Recognition of a SnoaL-like protein by a helical minibinder

The surface that the binder covers on its target, a SnoaL-like domain-containing protein from Hypocreales, is made of helices, a connecting loop and parts of several strands. It mixes aromatic and aliphatic side chains with charged groups and exposed backbone. All structures and binding outcomes here are computed, and none is measured.

Target sequence: MSALSQAIKDTTKGFLKSYVDASLAKNPQLLSDYLSQDCVRFIGPQSYLQSVGAPADFSMNNTEYESHFGKMEFYTFHTHEIHDLTIDTENLKAAARSDLTGTFIDGKKLSRTFVWFLDFNDDGTKIIKTYQHNDSEEGRNFQATIRTYKEAKNQAEVV

Starting binder sequence: MSDEEDFTEEELEELEEEYEEMVEMVKRSLENSSGSPEEAEEKFREFLDFLDTLSLKELEKYVKDFLDILFV

In silico complex, binder last:
């Protein structure tokens, strides 16, 4: 394996693990450790964006993503397993499938599946663009579950 | 057709902050994705026009769904 291929592999693994690291440390800044400062983050599929009325090709920067990851009070991530990692050193890209697991605060199991398309800087040590492809049903169910915890917390605070 | 009387001052302040955050993210995103500044401005105006069609309750739901669902 070339040095560039190994760097891309290590950076991809570090980035995906950063979801677990950030969750355990309660520090969303860790999500950006393997990202360039000017990284652009995309999400799909388009039907998922449409379900919230977001513009086509909506994207976020690192600070925007970090500030909204803070809903960590209702769950903890435990593993982020990478599968089918494909590296294209000529074009500075990688693609992977991943499974993110965790636990909600009431003990329910959390599972998210993703497909990633990643672009890298010249030495493969930083990601400059991410595309996170969601399962839309999993995403909606995750948010519906979070809403139940927010509602329960709000009721306890009123009385 | 405003639902303001169903919201506390604190709820309105929180919604305004979240609304401004969402609007800034969309504006930045359109500037990055559009082929010209004129195209970005047109798309942003269309987005704001859509938001203006929403009641205050609908806007709160939209803003919260937008901010919650897009980040994990």
């Amino acid at each position: 394996m070339s040095a560039l291929s190994q760097a891309i592999k290590d950076t991809t693994k570090g980035f995906l693990k950063s979801y677990v690291d950030a969750s355990l440390a309660k520090n969303p800044q860790l999500l950006s450790d393997y990202l360039s400062q000017d990284c652009v983050r995309f999400i799909g599929p388009q039907s998922y964006l449409q379900s919230v009325g977001a513009p086509a090709d909506f994207s976020m920067n690192n600070t925007e993503y970090e500030s909204h990851f803070g809903k960590m009070e209702f769950y903890t991530f435990h593993t982020h397993e990478i599968h089918d990692l494909t590296i294209d050193t000529e074009n500075l890209k990688a693609a992977a499938r991943s499974d993110l697991t965790g636990t909600f605060i009431d003990g329910k199991k959390l599972s998210r599946t993703f497909v990633w398309f990643l672009d890298f800087n010249d030495d493969g040590t930083k990601i400059i663009k991410t595309y996170q492809h969601n399962d839309s049903e999993e995403g909606r169910n995750f948010q519906a579950t979070i809403r139940t915890y927010k509602e329960a917390k709000n009721q306890a605070e009123v009385v | 057709m405003s639902d303001e009387e169903d919201f506390t001052e604190e709820e309105l302040e929180e919604l305004e902050e979240e609304y401004e955050e969402m609007v800034e993210m969309v504006k930045r995103s359109l500037e990055n994705s559009s082929g010209s500044p004129e195209e970005a401005e047109e798309k942003f105006r269309e987005f704001l026009d859509f938001l203006d069609t929403l009641s205050l309750k609908e806007l709160e739901k939209y803003v919260k769904d937008f901010l919650d669902i897009l980040f994990v």

The binder's first helix lies along the target's loop and the helix after it, while its third helix and tail reach the aromatic residues nearby. Each mutant is built on and compared with the best design so far, called the reference. Target residues are labelled as such, and all others are the binder's.

Predicted affinity following S29R+Y62I falls sharply. In the reference, S29 sits against target F58 and hydrogen-bonds to the backbone of target S59, while Y62 bonds to the backbone of target G53. Arginine may be too bulky and isoleucine lacks a hydroxyl, but the mutant cannot be placed reliably enough to test either idea.

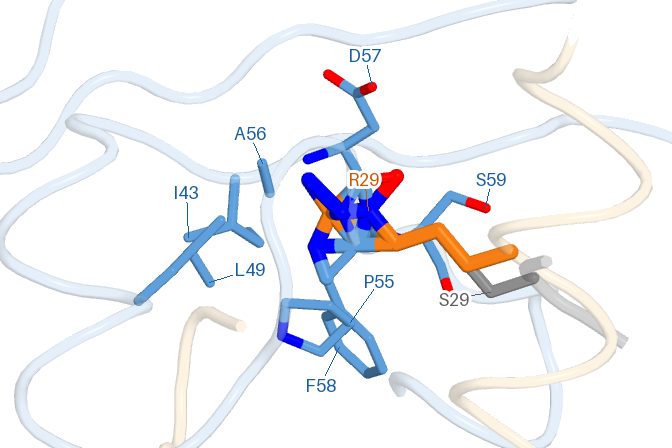
S29R near target D57, F58 and S59, with the old side chain gray, the new one orange and target residues blue. Only one of the repeated predictions is pictured each time, with dashes for its possible hydrogen bonds; a bond that most other predictions lack is treated as absent in the text.

When it comes to E21K+F47V, modelled binding gets worse. In the first helix, K21 stays against target H68 but moves its hydrogen bond from there to target S67. In the second, V47 gives up a faint contact with target G53. Either the reversed charge or the smaller hydrophobic side chain could be responsible.

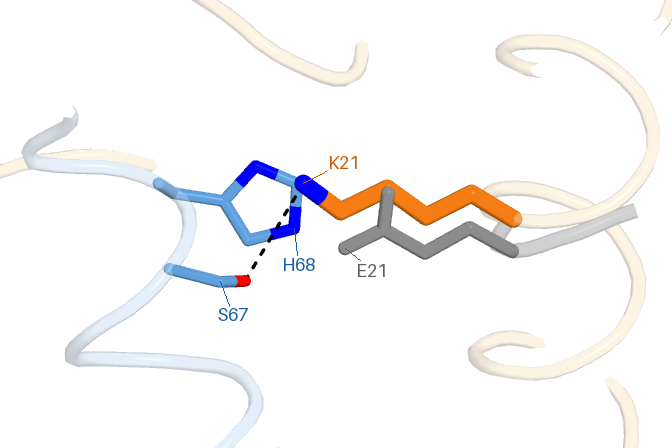
E21K beside target S67 and H68.

In this model, M25E+F47Y appears to leave the binder worse at binding. M25, in the first helix, lies against target F58 and E64. Glutamate gains a hydrogen bond to target H68, but leaves the aromatic ring and brings like charge close to target E64, a plausible penalty. Y47 only grazes the target, as F47 does.

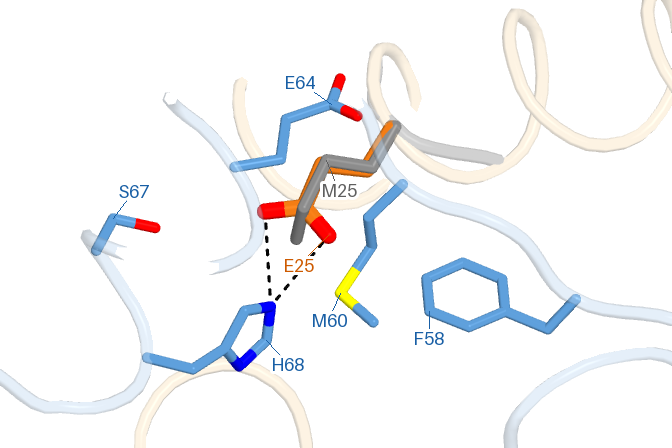
M25E among target F58, E64 and H68.

Once K43R is made, the binder is expected to grip more tightly. K43, in the second helix, has no lasting contact, whereas arginine forms a salt bridge with D57 in the target's loop. Its longer reach and broad guanidinium group probably suit that carboxylate. This mutant becomes the reference.

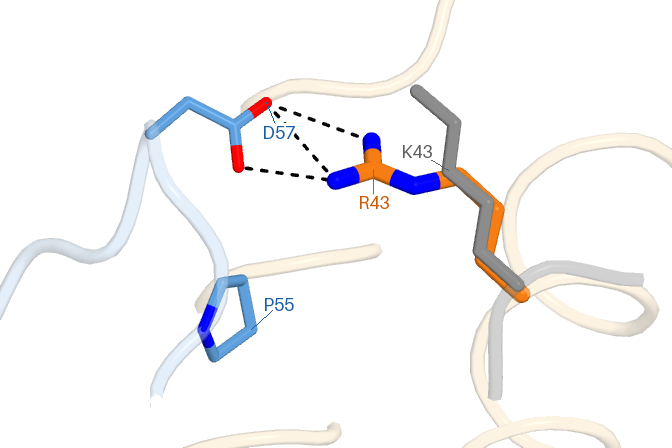
K43R near target P55 and D57.

The D68H form is predicted to grip less tightly. D68, in the third helix, forms a salt bridge with target K150 and a backbone hydrogen bond to target Q143. Histidine loses both and merely brushes that glutamine, suggesting that this basic patch prefers an acid.

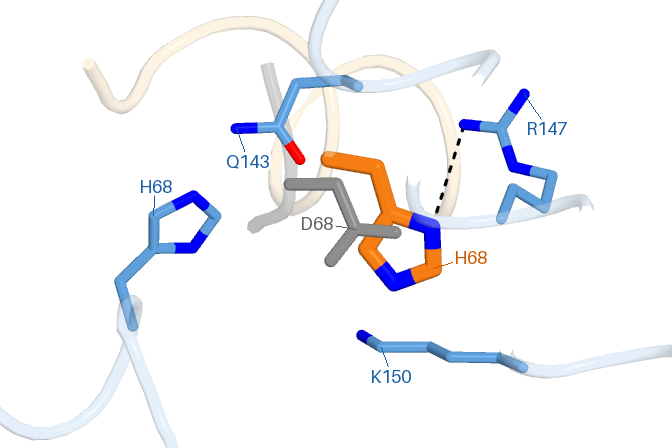
D68H near target Q143, R147 and K150.

The computed outcome of R43Y is a loss of binding. Tyrosine rests against target P55 and hydrogen-bonds to the backbone of target G53, but the salt bridge to target D57 disappears, as does the contact of S33 with that residue. The new contacts apparently cannot replace the charge pair.

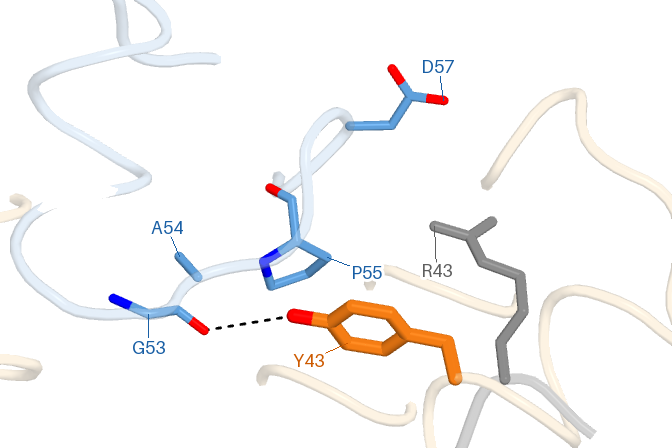
R43Y beside target G53, P55 and D57.

Predicted affinity following V26I is maintained. The extra methyl group in the first helix turns a light touch on target P55 and F58 into fuller packing. The closer fit brings no evident benefit, and the reference keeps valine.

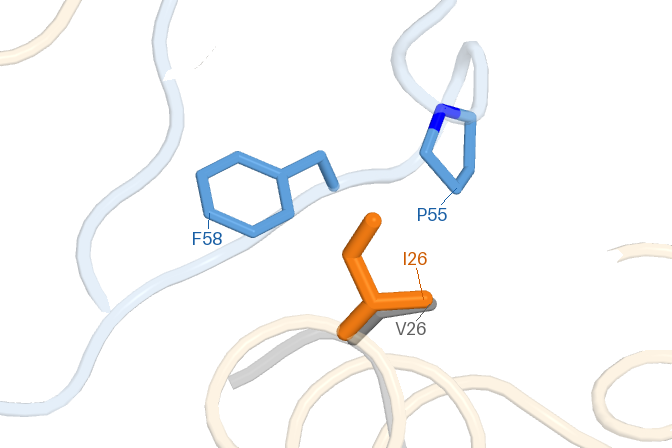
V26I against target P55 and F58.

With F66Y+I69V, both in the third helix, modelled binding gets much worse. Y66 keeps target A54 but loses target F58, while the shorter V69 still meets target Y48 and V52 and makes a backbone hydrogen bond to the former. A hydroxyl may fit poorly among these nonpolar groups, though the smaller residue at 69 could also contribute.

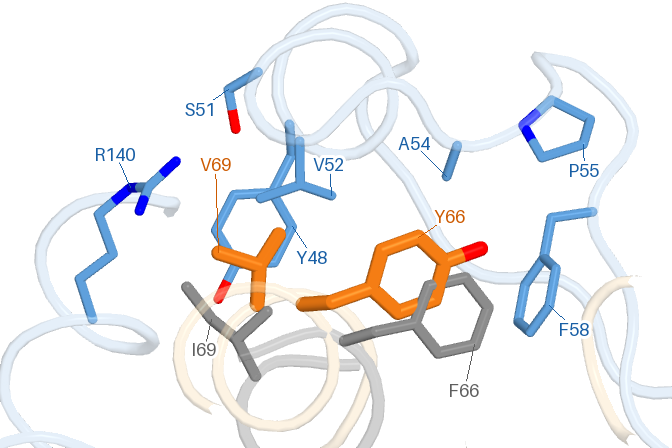
F66Y+I69V near target Y48, V52, A54 and F58.

In this model, N32D+D68E leaves binding no better or worse. D32, in the first helix, loses a marginal contact with target S59. E68 preserves the interactions with target Q143 and K150 and adds a salt bridge to target R147. Either acid seems acceptable at 68, and the reference is unchanged.

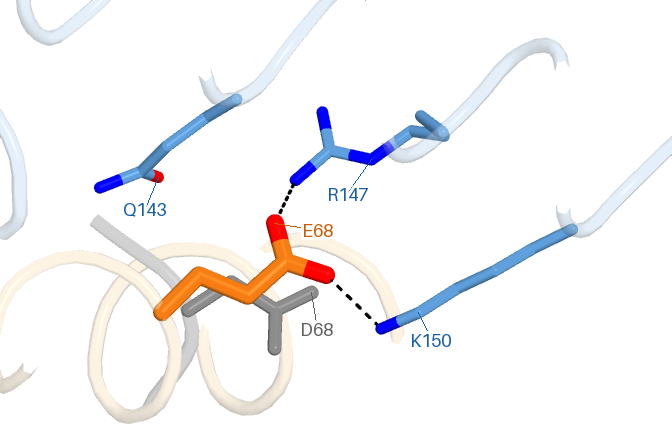
D68E facing target Q143, R147 and K150.

Once E21T+V72W is made, the predicted grip loosens. T21 no longer reaches target H68. At the binder's tip, valine nestles against target Y19, F77 and F114, whereas tryptophan lies against target Y48, R112, N134 and G139 instead. The large ring may not fit the original recess, although its effect is not isolated.

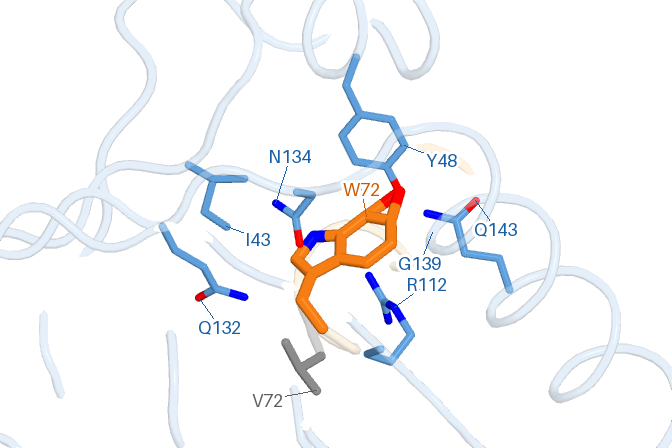
V72W among target Y48, R112, N134 and G139.

The F47E+F66K form is expected to grip far less tightly. No dependable bound arrangement emerges. Both mutations replace an aromatic ring with a charge, and lysine seems especially ill suited to the place where F66 meets target A54 and F58.

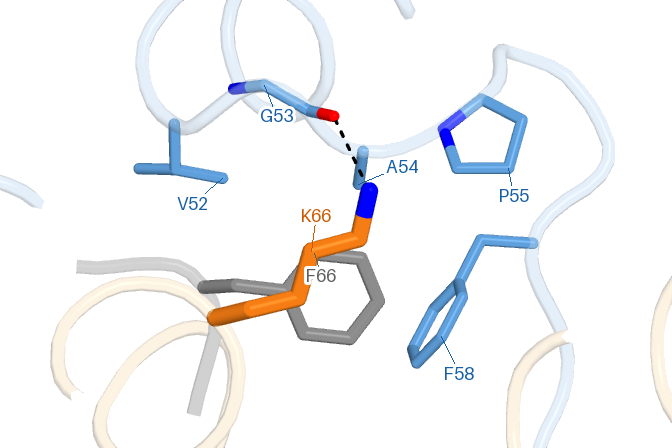
F66K near target A54, P55 and F58.

The predicted outcome of L30E+F47N is a loss of binding. L30, in the first helix, covers target P55, which E30 and N47 only skim. S33 and R43 also lose their hold on target D57. Removing hydrophobic side chains may unsettle the binder's fit along this loop.

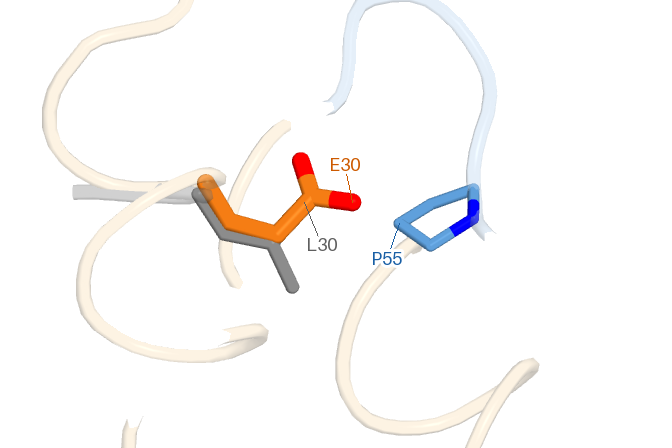
L30E beside target P55.

Computed affinity following M25S+S29A drops steeply. Serine is too short to span target F58, E64 and H68 as M25 does, and alanine lacks a hydroxyl for the backbone of target S59. These are likely costs, but the mutant's position on the target is too uncertain to show them.

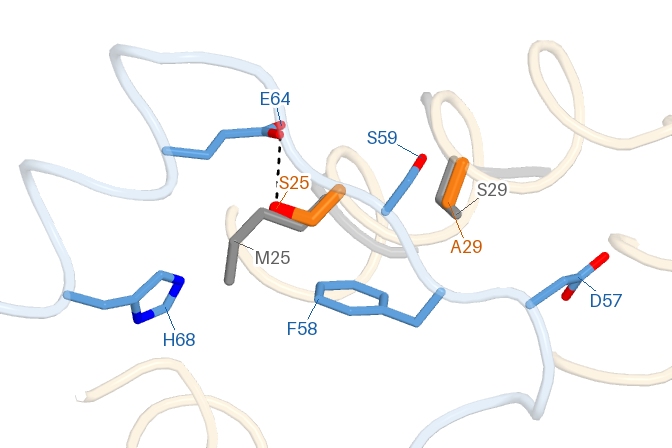
M25S+S29A near target F58, S59, E64 and H68.

As for E21D, modelled binding stays where it was. The shorter acid loses the hydrogen bond to target H68 and scarcely reaches it, so that bond appears dispensable. The earlier losses with K21 and T21 may therefore reflect the missing negative charge or the accompanying mutations. The reference keeps glutamate.

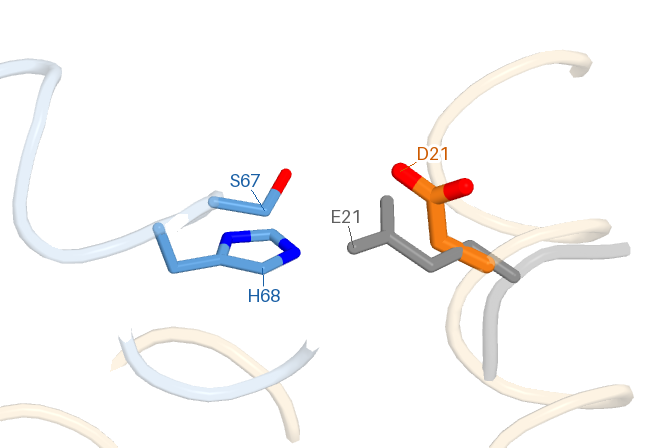
E21D near target S67 and H68.

In this model, R28G+F71N appears to leave the binder far worse at binding. In the reference, R28 of the first helix forms a salt bridge with target E64 and bonds to the backbone of target S59, while F71 in the tail contacts target M60, Y65 and H68. Glycine removes the charge and may weaken the helix, and asparagine removes the ring. The mutant has no trustworthy placement from which to apportion the loss.

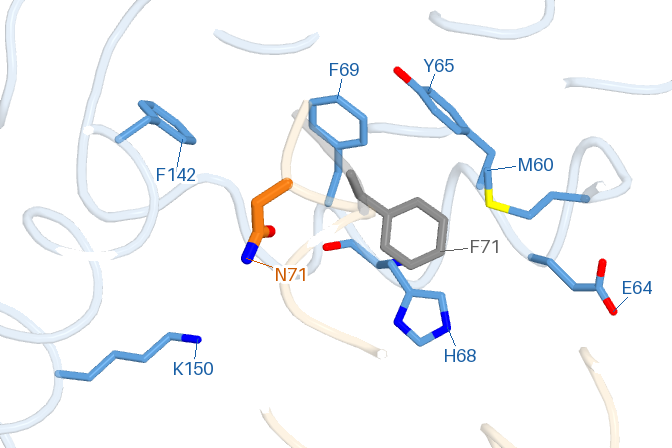
F71N near target M60, Y65 and H68.

Once S33N+F71N is made, the binder is predicted to grip more tightly. S33, in the first helix, bonds to target D57, whereas N33 bonds to that residue's backbone and to target S59, and also meets target F42. N71 trades aromatic packing for a hydrogen bond to target Y75, and V72 shifts from target Y19 to F142. Both amides find polar partners, but neither can be credited alone. Since N71 is tolerated here, R28G becomes the likelier cause of the preceding loss. This mutant becomes the reference.

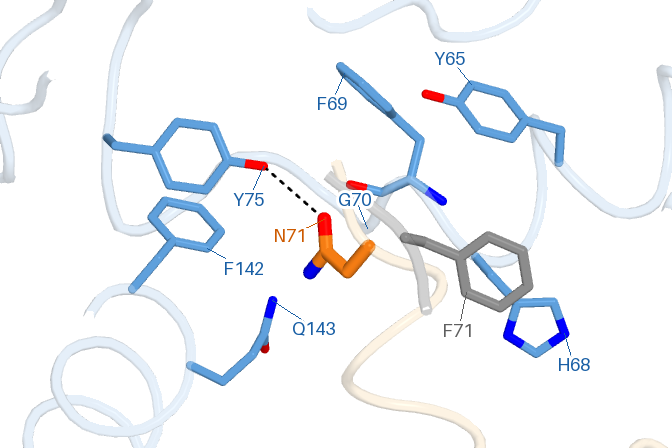
F71N near target Y65, H68 and Y75.

The F66I+V72Q form is expected to grip far less tightly. I66 touches target V52 and A54 but not F58. Q72 hydrogen-bonds to target Y65, R112 and Q132, yet leaves target F69, F77 and F142, and N71 loses its bond to target Y75. The added polar contacts seem a poor exchange for packing against aromatic rings.

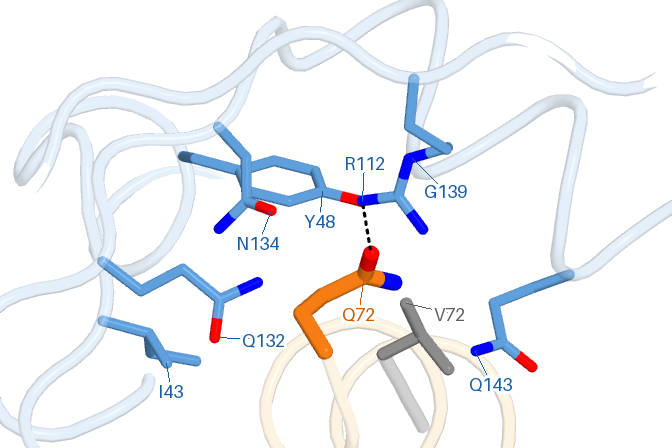
V72Q among target Y48, R112 and Q132.

The best design overall carries S33N+K43R+F71N. It is predicted to bind far better than the start, and its interface is modelled with confidence.

Final binder sequence: MSDEEDFTEEELEELEEEYEEMVEMVKRSLENNSGSPEEAEERFREFLDFLDTLSLKELEKYVKDFLDILNV

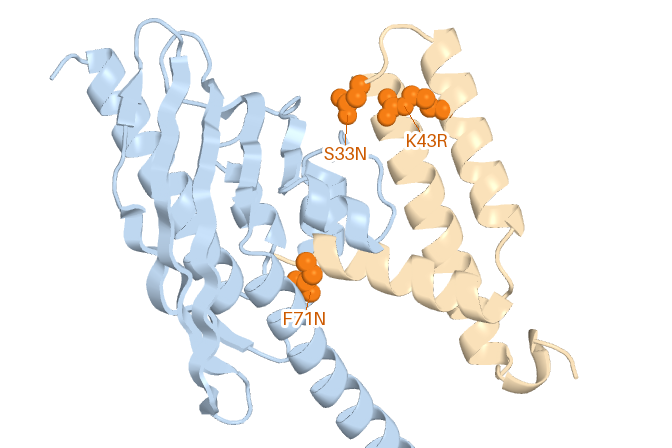
The final complex, with the target pale blue, the binder pale orange and side chains that differ from the start as orange spheres.

The predictions favor a hydrophobic center on the binder. M25, F66 and L70 gather around target F58, L30 covers target P55, I69 meets target Y48 and V52, and a compact V72 sits among the target's aromatic rings. Around this center they favor complementary charges: arginine at 43 for target D57, an acid at 68 for target R147 and K150, and probably R28 for target E64. S29 and Y62 supply hydroxyls to the target's loop backbone, and asparagines at 33 and 71 are favored as a pair.

The changes to avoid are an acid at 25 beside target E64, loss of the charge at 43 or 68, a bulky or polar residue at 72, and replacement of S29, F47 or F66. Apart from those at 43 and 68, these cautions rest on paired mutations and are less certain, particularly for F47, whose scant target contact does little to explain the losses.